The starting design is an antibody Fv that sits against a largely helical surface of a beta-lactamase from an unclassified Campylobacter, possibly just one domain of that protein. Nothing here was measured: all structures and binding effects are computational predictions.

Target: MRILLACVFMFIQIFADQSDITQEMSALEQGCKNSVAKDCYRLGIIFEMQKNQAKAAEYYNLGCELGNMSACHDFAIISLEIPDANKSKIGD

Starting design: VH: EVQLLESGPELVRLGASVKVSCKASGYTFTDFEMYWVKQSHGKSLEWIGYIYPERGDTSYNQKFKGKATLTVDKSSSTAFMHLNSLTSEDSAVYYCARGLFYGRIATEDMYWGQGTSVTVSS VL: DIVMTQAAPSVPVTPGESVSISCRSSKSLEDLFGNQELYWFLQRPGQSPQLLIYRASNRASGVPDRFSGSGSGTAFTLRISKVEAEDVGVYYCMQMEEMPLTFGGGTKLDVK

Here is the predicted structure of the unmutated complex.
Amino acid sequence: MRILLACVFMFIQIFADQSDITQEMSALEQGCKNSVAKDCYRLGIIFEMQKNQAKAAEYYNLGCELGNMSACHDFAIISLEIPDANKSKIGD
Amino acid sequence: EVQLLESGPELVRLGASVKVSCKASGYTFTDFEMYWVKQSHGKSLEWIGYIYPERGDTSYNQKFKGKATLTVDKSSSTAFMHLNSLTSEDSAVYYCARGLFYGRIATEDMYWGQGTSVTVSS
Amino acid sequence: DIVMTQAAPSVPVTPGESVSISCRSSKSLEDLFGNQELYWFLQRPGQSPQLLIYRASNRASGVPDRFSGSGSGTAFTLRISKVEAEDVGVYYCMQMEEMPLTFGGGTKLDVK
């Protein structure tokens, strides 16, 4: 009984964490599409934390183009980490 | 010691072009953005834009798009600013400055060139 | 563009006095990490600008302890305690939160 309750609790906690991240990313995508530069930058940070450097660079570039200076700084650095063959995937 | 040495004063004709150089030493040139700043006589500072030397990526103040072009020569650790179609409004002192950021990390200083006086004469 | 306002164009001061210089922005300068992207520069007569304070409250390398910065959001202050003759010049604030980077109009410190 106690072991079963602990497993259910852990399962619920994992789903809640995943749901929070997904909901945040969806809201940030909408904000970024609506030209909120900070939302593009925060998406870039989330993709970089997920080790998706191509998507991180894409959103850093979008945030930079929209005027967020932190996004410009991070775009410059992350662009050094992307293989030359993949640089065409960075948002123009 | 970090140093930025700009080219000397320029006296240029109305409608001409000028290229200001900024030679960097004392740090890894490709690690930091190079900023360009305009100061008209007796006035505040205006940001022109920056260039990131490793890739040549640029970002411009919209006011200076079409007026200024920023480039670098990595082999000589030198940044350049080209001003075209000069008018009397372009007469100013122009500074290069090494930015203080490496990614999200702010360093403790920002280094400025000595300034280049550009005078546009009719 | 974020407008940076330094309401006082000049401040006369006697050596040994303390002075505060104000800077306001038309928009919050707080970034996603809570840093205040506000910078203070001194331009002495005939010289290039020199960084004094980065991110509102941090002294740049080699800047004396008599210089301190404070503030957050849209209101910032540079304080100079025990002003010295070498502190003469124009003090500029600058924001780096949003492009284009913008400077205040400057505050001239007249030291006798």

Numbering is sequential along each chain. Binder residues are marked VH or VL, and unmarked residues belong to the target.

VH Glu33 hydrogen-bonds to His73, which VH Phe101 also touches, while CDR-H2 lies along Met69, Ala76, Ser79 and Leu80. VH Arg104 forms salt bridges with Glu48 and Asp74. CDR-L1 covers Lys38, Tyr41, Arg42 and Ile45, and CDR-L3 settles around Gly67 and Met69. This design is the current lead until a variant surpasses it.

## Round 1: VH D31I

Relative to the current lead, VH D31I probably binds worse, and it is dropped. Neither aspartate nor isoleucine makes a steady target contact at this CDR-H1 position. The modelled pose changes, but local contacts do not explain the loss.

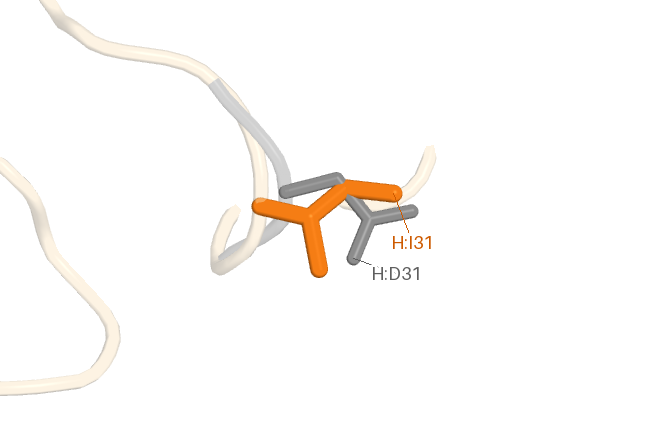
VH D31I, with the old binder laid onto the new pose and no target residue near enough to draw; close-ups show old side chains in gray, new ones in orange and target residues in blue. Only one of the repeated predictions is pictured each time, with dashes for its possible hydrogen bonds; the text follows the consensus of the predictions, so the two can differ.

## Round 2: VH F101Y

Introducing VH F101Y sharply decreases predicted affinity. VH Phe101, in CDR-H3, rests against His73, whereas the tyrosine variant cannot be placed reliably on the target. The site may have no room or polar partner for an added hydroxyl, so phenylalanine stays.

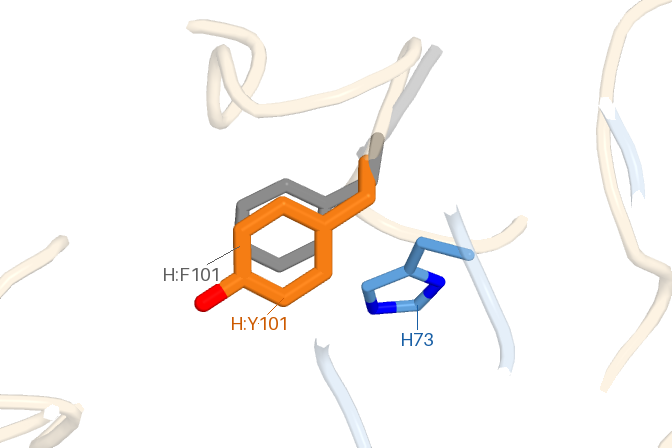
VH F101Y beside His73, with the variant laid onto the earlier design's pose.

## Round 3: VH G99D

Once VH G99D is introduced, the binder is expected to be much weaker. VH Gly99 has no steady target contact, yet replacing it leaves the pose uncertain. A charged side chain may crowd the base of CDR-H3 or restrict its backbone. Glycine is kept.

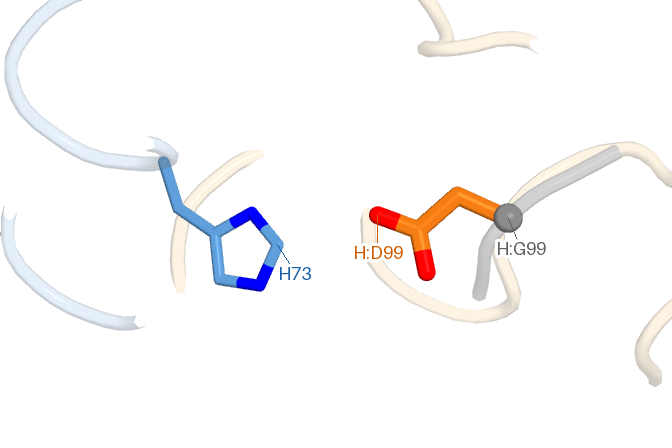
VH G99D near His73, with the variant laid onto the earlier design's pose.

## Round 4: VH E33F

The computed verdict on VH E33F is improved binding. This CDR-H1 position trades a hydrogen bond to His73 for a ring nestled against Met69, Cys72, His73 and Ala76, and VH Tyr35 gains contact with Met69. Covering this mostly nonpolar patch appears to be worth more than the lost bond. The variant becomes the current lead.

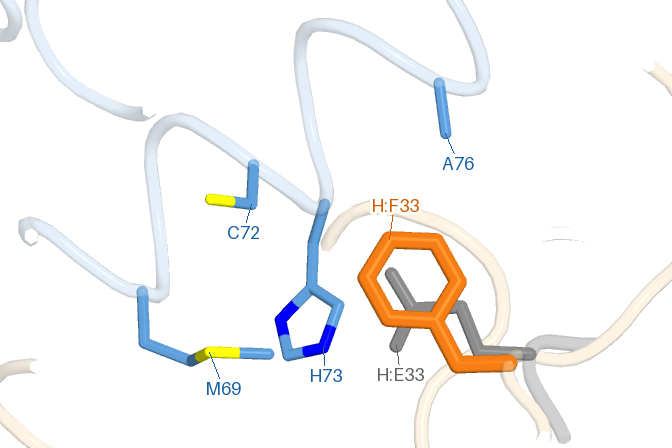
VH E33F with Met69, Cys72, His73 and Ala76.

## Round 5: VH F101P

Compared with the current lead, VH F101P probably binds far worse. The phenyl ring that met His73 is gone, and no dependable pose emerges. Proline also constrains the backbone and could reshape CDR-H3. It is discarded.

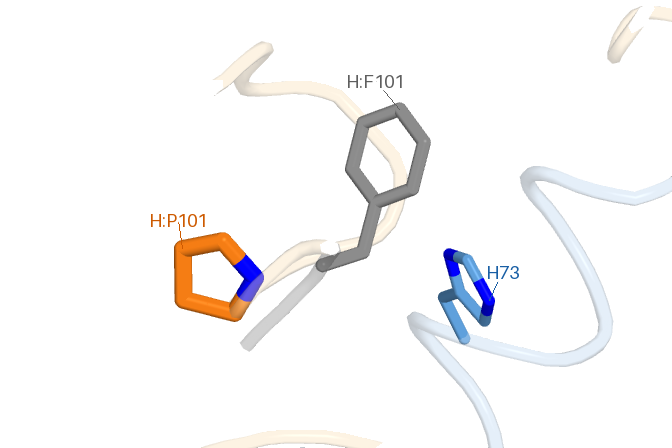
VH F101P beside His73.

## Round 6: VH F101M

Introducing VH F101M greatly lowers predicted affinity, so the current lead stands. Methionine is hydrophobic and similar in bulk to phenylalanine, yet its variant has no trustworthy placement. The contact with His73 seems to need a flat, unsubstituted ring.

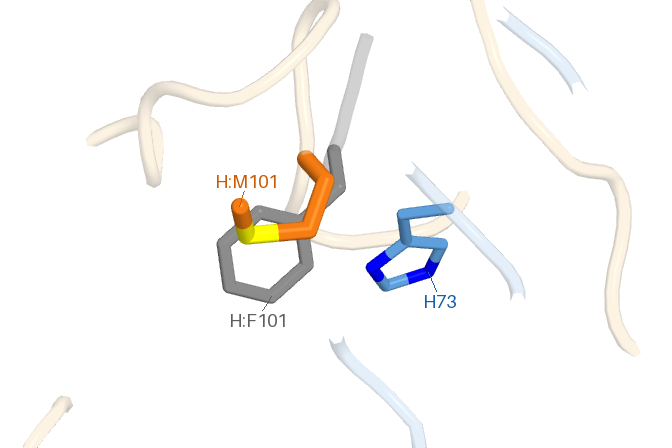
VH F101M beside His73.

## Round 7: VH F33A

With VH F33A, the binder becomes much weaker in the model. Alanine holds none of the ring's contacts with Met69, Cys72, His73 and Ala76, and VH Tyr35 loses Met69. VH Arg55 picks up Leu80, but that apparently cannot make up for leaving the patch uncovered. VH Phe33 stays.

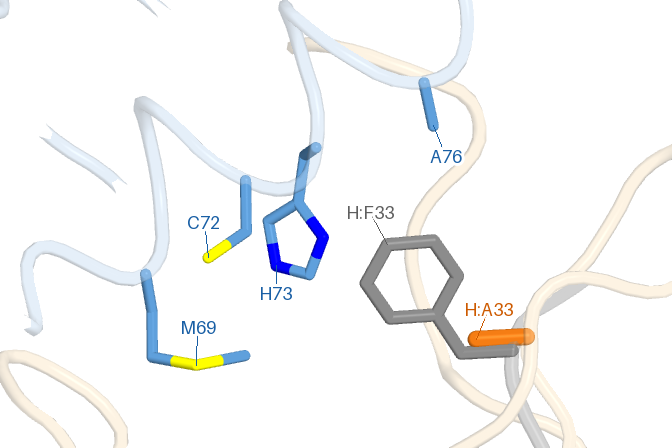
VH F33A with Met69, Cys72, His73 and Ala76.

## Round 8: VH F33Y

For VH F33Y, the predicted verdict is much worse binding, and it is set aside. Phenylalanine fits against Met69, Cys72, His73 and Ala76, but with tyrosine the complex cannot be modelled with confidence. The fit may be too snug for a hydroxyl on the ring's tip.

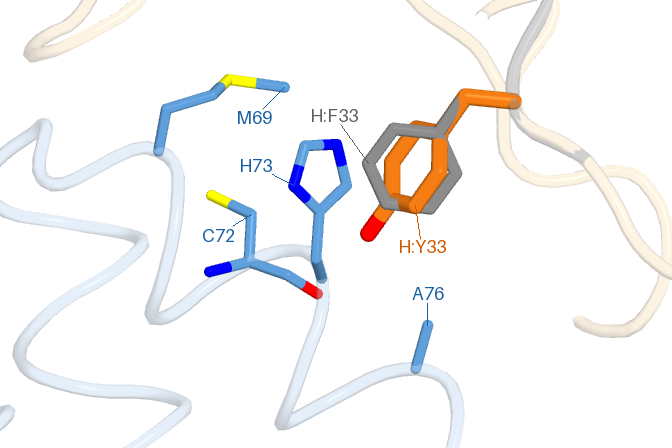
VH F33Y with Met69, Cys72, His73 and Ala76, the variant laid onto the earlier design's pose.

## Round 9: VH F101Y/VL M96L

Relative to the current lead, VH F101Y/VL M96L probably binds far worse. The original residues touch His73 and Met69 respectively, while the variant's pose is unresolved. VH F101Y was already damaging alone, so this says little about VL M96L. Neither is kept.

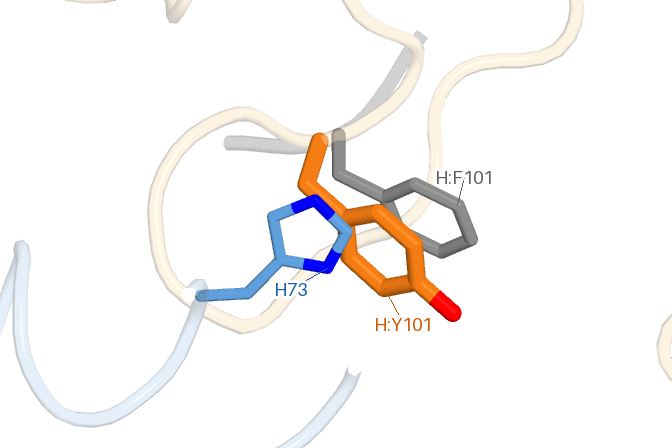
VH F101Y beside His73, with the variant laid onto the earlier design's pose.

## Round 10: VH Y35V

Introducing VH Y35V causes a large drop in predicted affinity. VH Tyr35, in CDR-H1, leans on Met69, and with valine no convincing pose is found. The shorter side chain may leave a gap beside the methionine. Tyrosine remains.

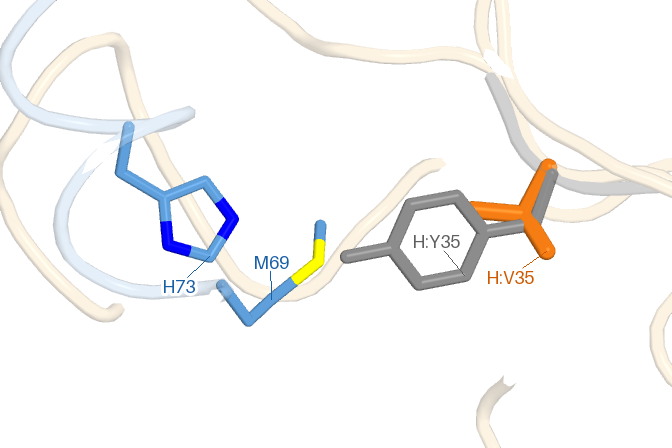
VH Y35V with Met69 and His73, the variant laid onto the earlier design's pose.

## Round 11: VL L101I

Once VL L101I is introduced, the binder is predicted to be neither tighter nor weaker. Both isomers reach Met69 from CDR-L3, although VH Phe33 loses Met69 and VL Met99 loses Cys72. The position seems to tolerate different branching, but with no gain, leucine stays.

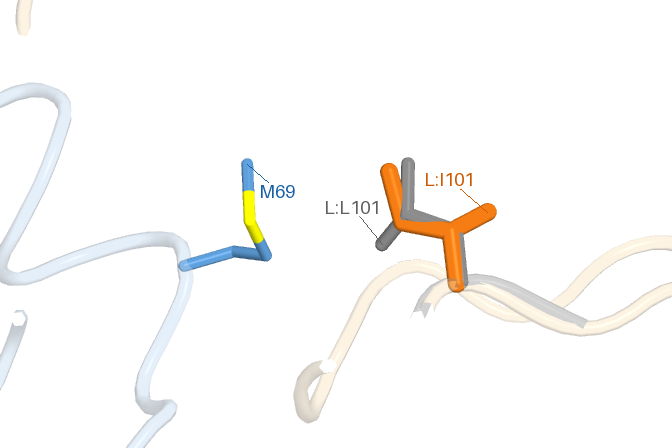
VL L101I beside Met69.

## Round 12: VH Y35L

The computed verdict on VH Y35L is far worse binding, and it is dropped. Leucine is longer than valine, yet it too leaves the pose in doubt. Hydrophobicity alone seems insufficient beside Met69, where tyrosine's ring, hydroxyl or both may matter.

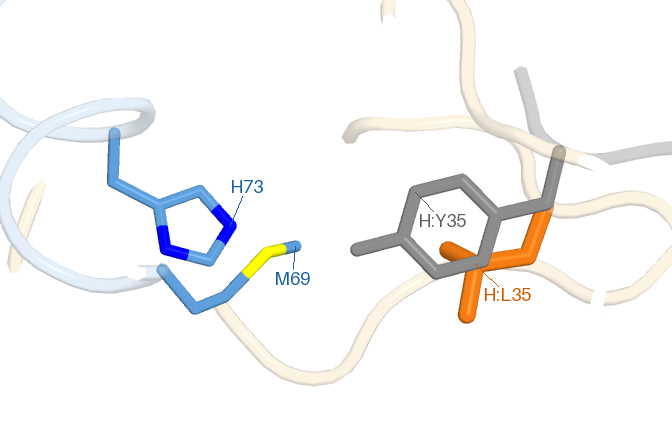
VH Y35L with Met69 and His73.

## Round 13: VH Y50T

Against the current lead, VH Y50T probably binds much worse. In CDR-H2, VH Tyr50 lies against Met69 and Cys72, whereas threonine only grazes Met69. The pose shifts, VL Glu97 loses its backbone hydrogen bond to Met69, and VL Met99 leaves Cys64 and Cys72. The large ring seems to steady neighbouring contacts, and it is retained.

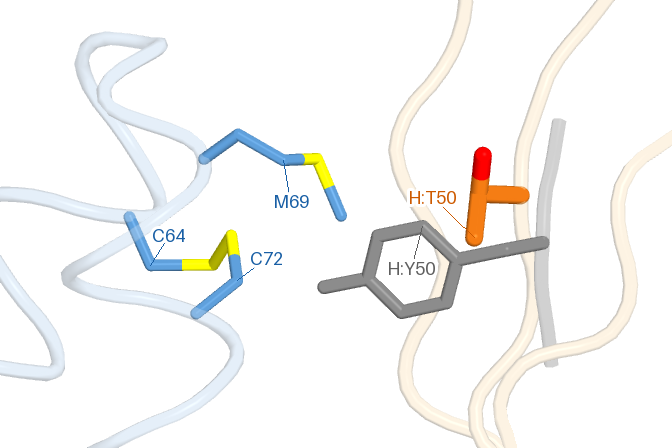
VH Y50T with Cys64, Met69 and Cys72.

## Round 14: VH Y52F

Introducing VH Y52F increases predicted affinity. This CDR-H2 ring keeps its contact with Ala76 and now also meets Leu80. Neither target side chain can hydrogen-bond, so shedding the hydroxyl plausibly makes a better match. The variant becomes the current lead.

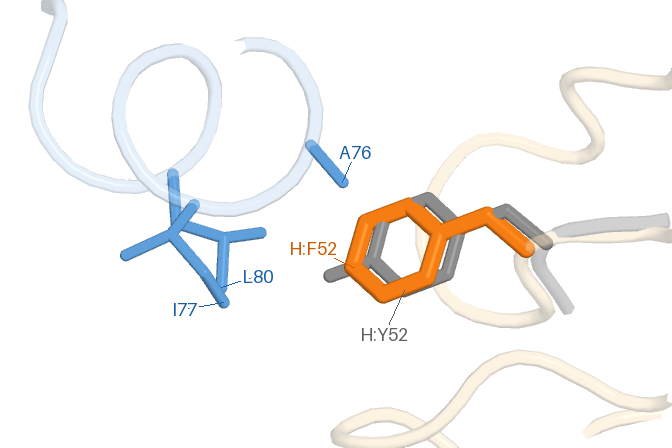
VH Y52F with Ala76, Ile77 and Leu80.

## Round 15: VH E54G/D57L

Once VH E54G/D57L is introduced, the binder is expected to be tighter, and both CDR-H2 substitutions join the current lead. VH Gly54 gives up most of the glutamate's contact with Leu80. Where VH Asp57 merely brushed Phe75, leucine sits against Phe75, Ala76 and Ile90. VH Arg55 also gains a hydrogen bond to the Ser79 backbone.

Exchanging acidic groups for nonpolar packing plausibly suits this hydrophobic surface, but neither substitution is tested alone, so the gain belongs to the pair.

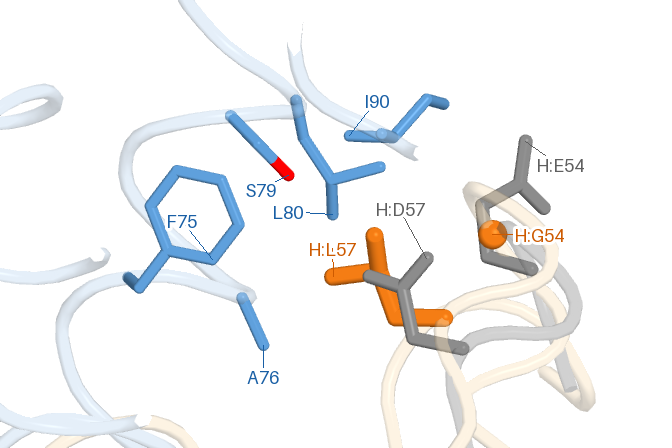
VH E54G/D57L with Phe75, Ala76, Ser79, Leu80 and Ile90.

## Round 16: VH Y50V

For VH Y50V, the predicted verdict is worse binding, so tyrosine stays. Valine holds neither Met69 nor Cys72, while VH Phe33 loses Met69 and VH Leu57 loses Ala76. Like threonine, it is probably too short to fill the ring's place.

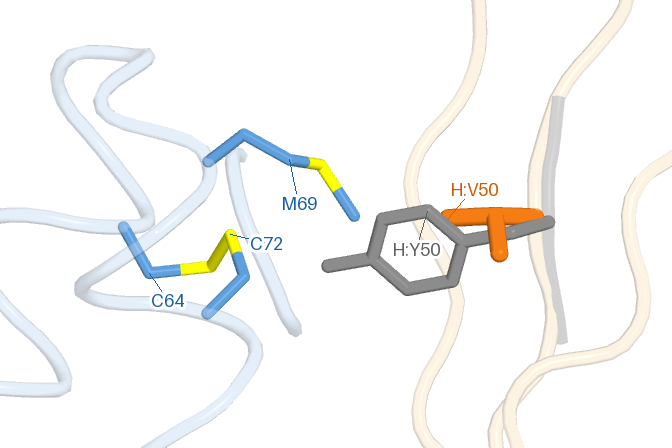
VH Y50V with Cys64, Met69 and Cys72.

## Round 17: VH Y50D/VL L101F

Relative to the current lead, VH Y50D/VL L101F probably binds far worse and is rejected. VL Phe101 still touches Met69, but VH Asp50 has no steady contact. VH Phe33 loses Met69, VL Glu97 its backbone hydrogen bond, and VL Met99 its contact with Cys64. This resembles the earlier losses of VH Tyr50, though the two substitutions' effects cannot be separated.

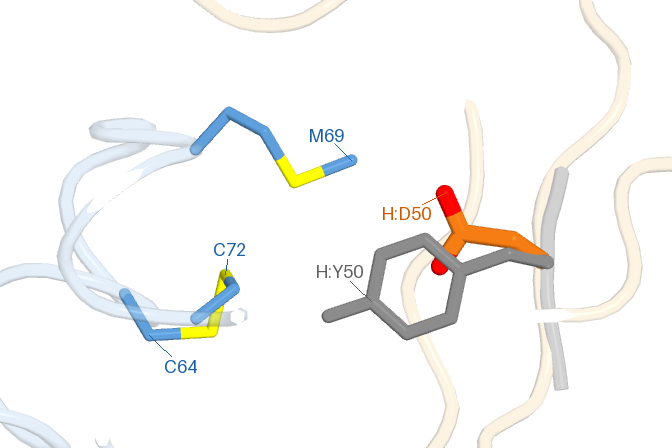
VH Y50D with Cys64, Met69 and Cys72.

## Round 18: VL E98S

Introducing VL E98S leaves predicted affinity about unchanged. The CDR-L3 glutamate only skims Gly67 and Met69, and serine skims just Gly67, suggesting a peripheral position. VH Arg55 gains a hydrogen bond to the Ile82 backbone without evident benefit. The substitution is not carried forward.

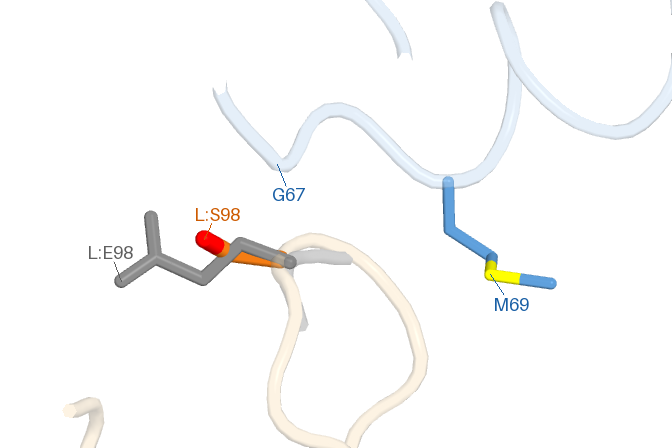
VL E98S with Gly67 and Met69.

## What the predictions favor

The best design carries VH E33F/Y52F/E54G/D57L with VL unchanged. It is predicted to bind far better than the start, with a confidently modelled interface.

Final design: VH: EVQLLESGPELVRLGASVKVSCKASGYTFTDFFMYWVKQSHGKSLEWIGYIFPGRGLTSYNQKFKGKATLTVDKSSSTAFMHLNSLTSEDSAVYYCARGLFYGRIATEDMYWGQGTSVTVSS VL: DIVMTQAAPSVPVTPGESVSISCRSSKSLEDLFGNQELYWFLQRPGQSPQLLIYRASNRASGVPDRFSGSGSGTAFTLRISKVEAEDVGVYYCMQMEEMPLTFGGGTKLDVK

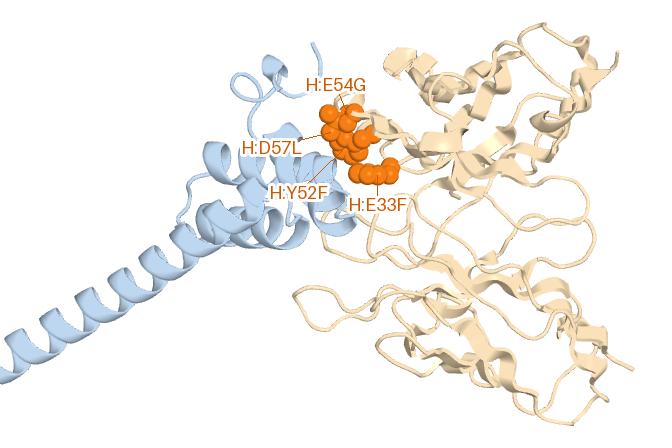
The whole final complex, with the target in pale blue, the binder in pale orange and side chains that differ from the start as orange spheres.

The predictions favor aromatic rings around Met69, Cys72 and His73: phenylalanine at VH 33 and VH 101, and tyrosine at VH 35, which ends up hydrogen-bonded to His73, and at VH 50. Toward Phe75, Ala76, Leu80 and Ile90, they favor the nonpolar VH Phe52 and the pairing of VH Gly54 with VH Leu57. VL 101 accepts leucine or isoleucine, and VL 98 glutamate or serine.

Other contacts persist but were never tested by substitution. These include the salt bridges from VH Arg104 to Glu48 and Asp74 and from VL Glu97 to Lys38, and the packing of VL Leu32, VL Phe33 and VL Met99.

The predictions argue against shrinking the central rings, adding a hydroxyl to VH Phe33 or VH Phe101, and introducing VH D31I or VH G99D, even though those last two positions make no steady target contact. Overall, they favor close nonpolar coverage of this helical surface, with each ring matched to its site.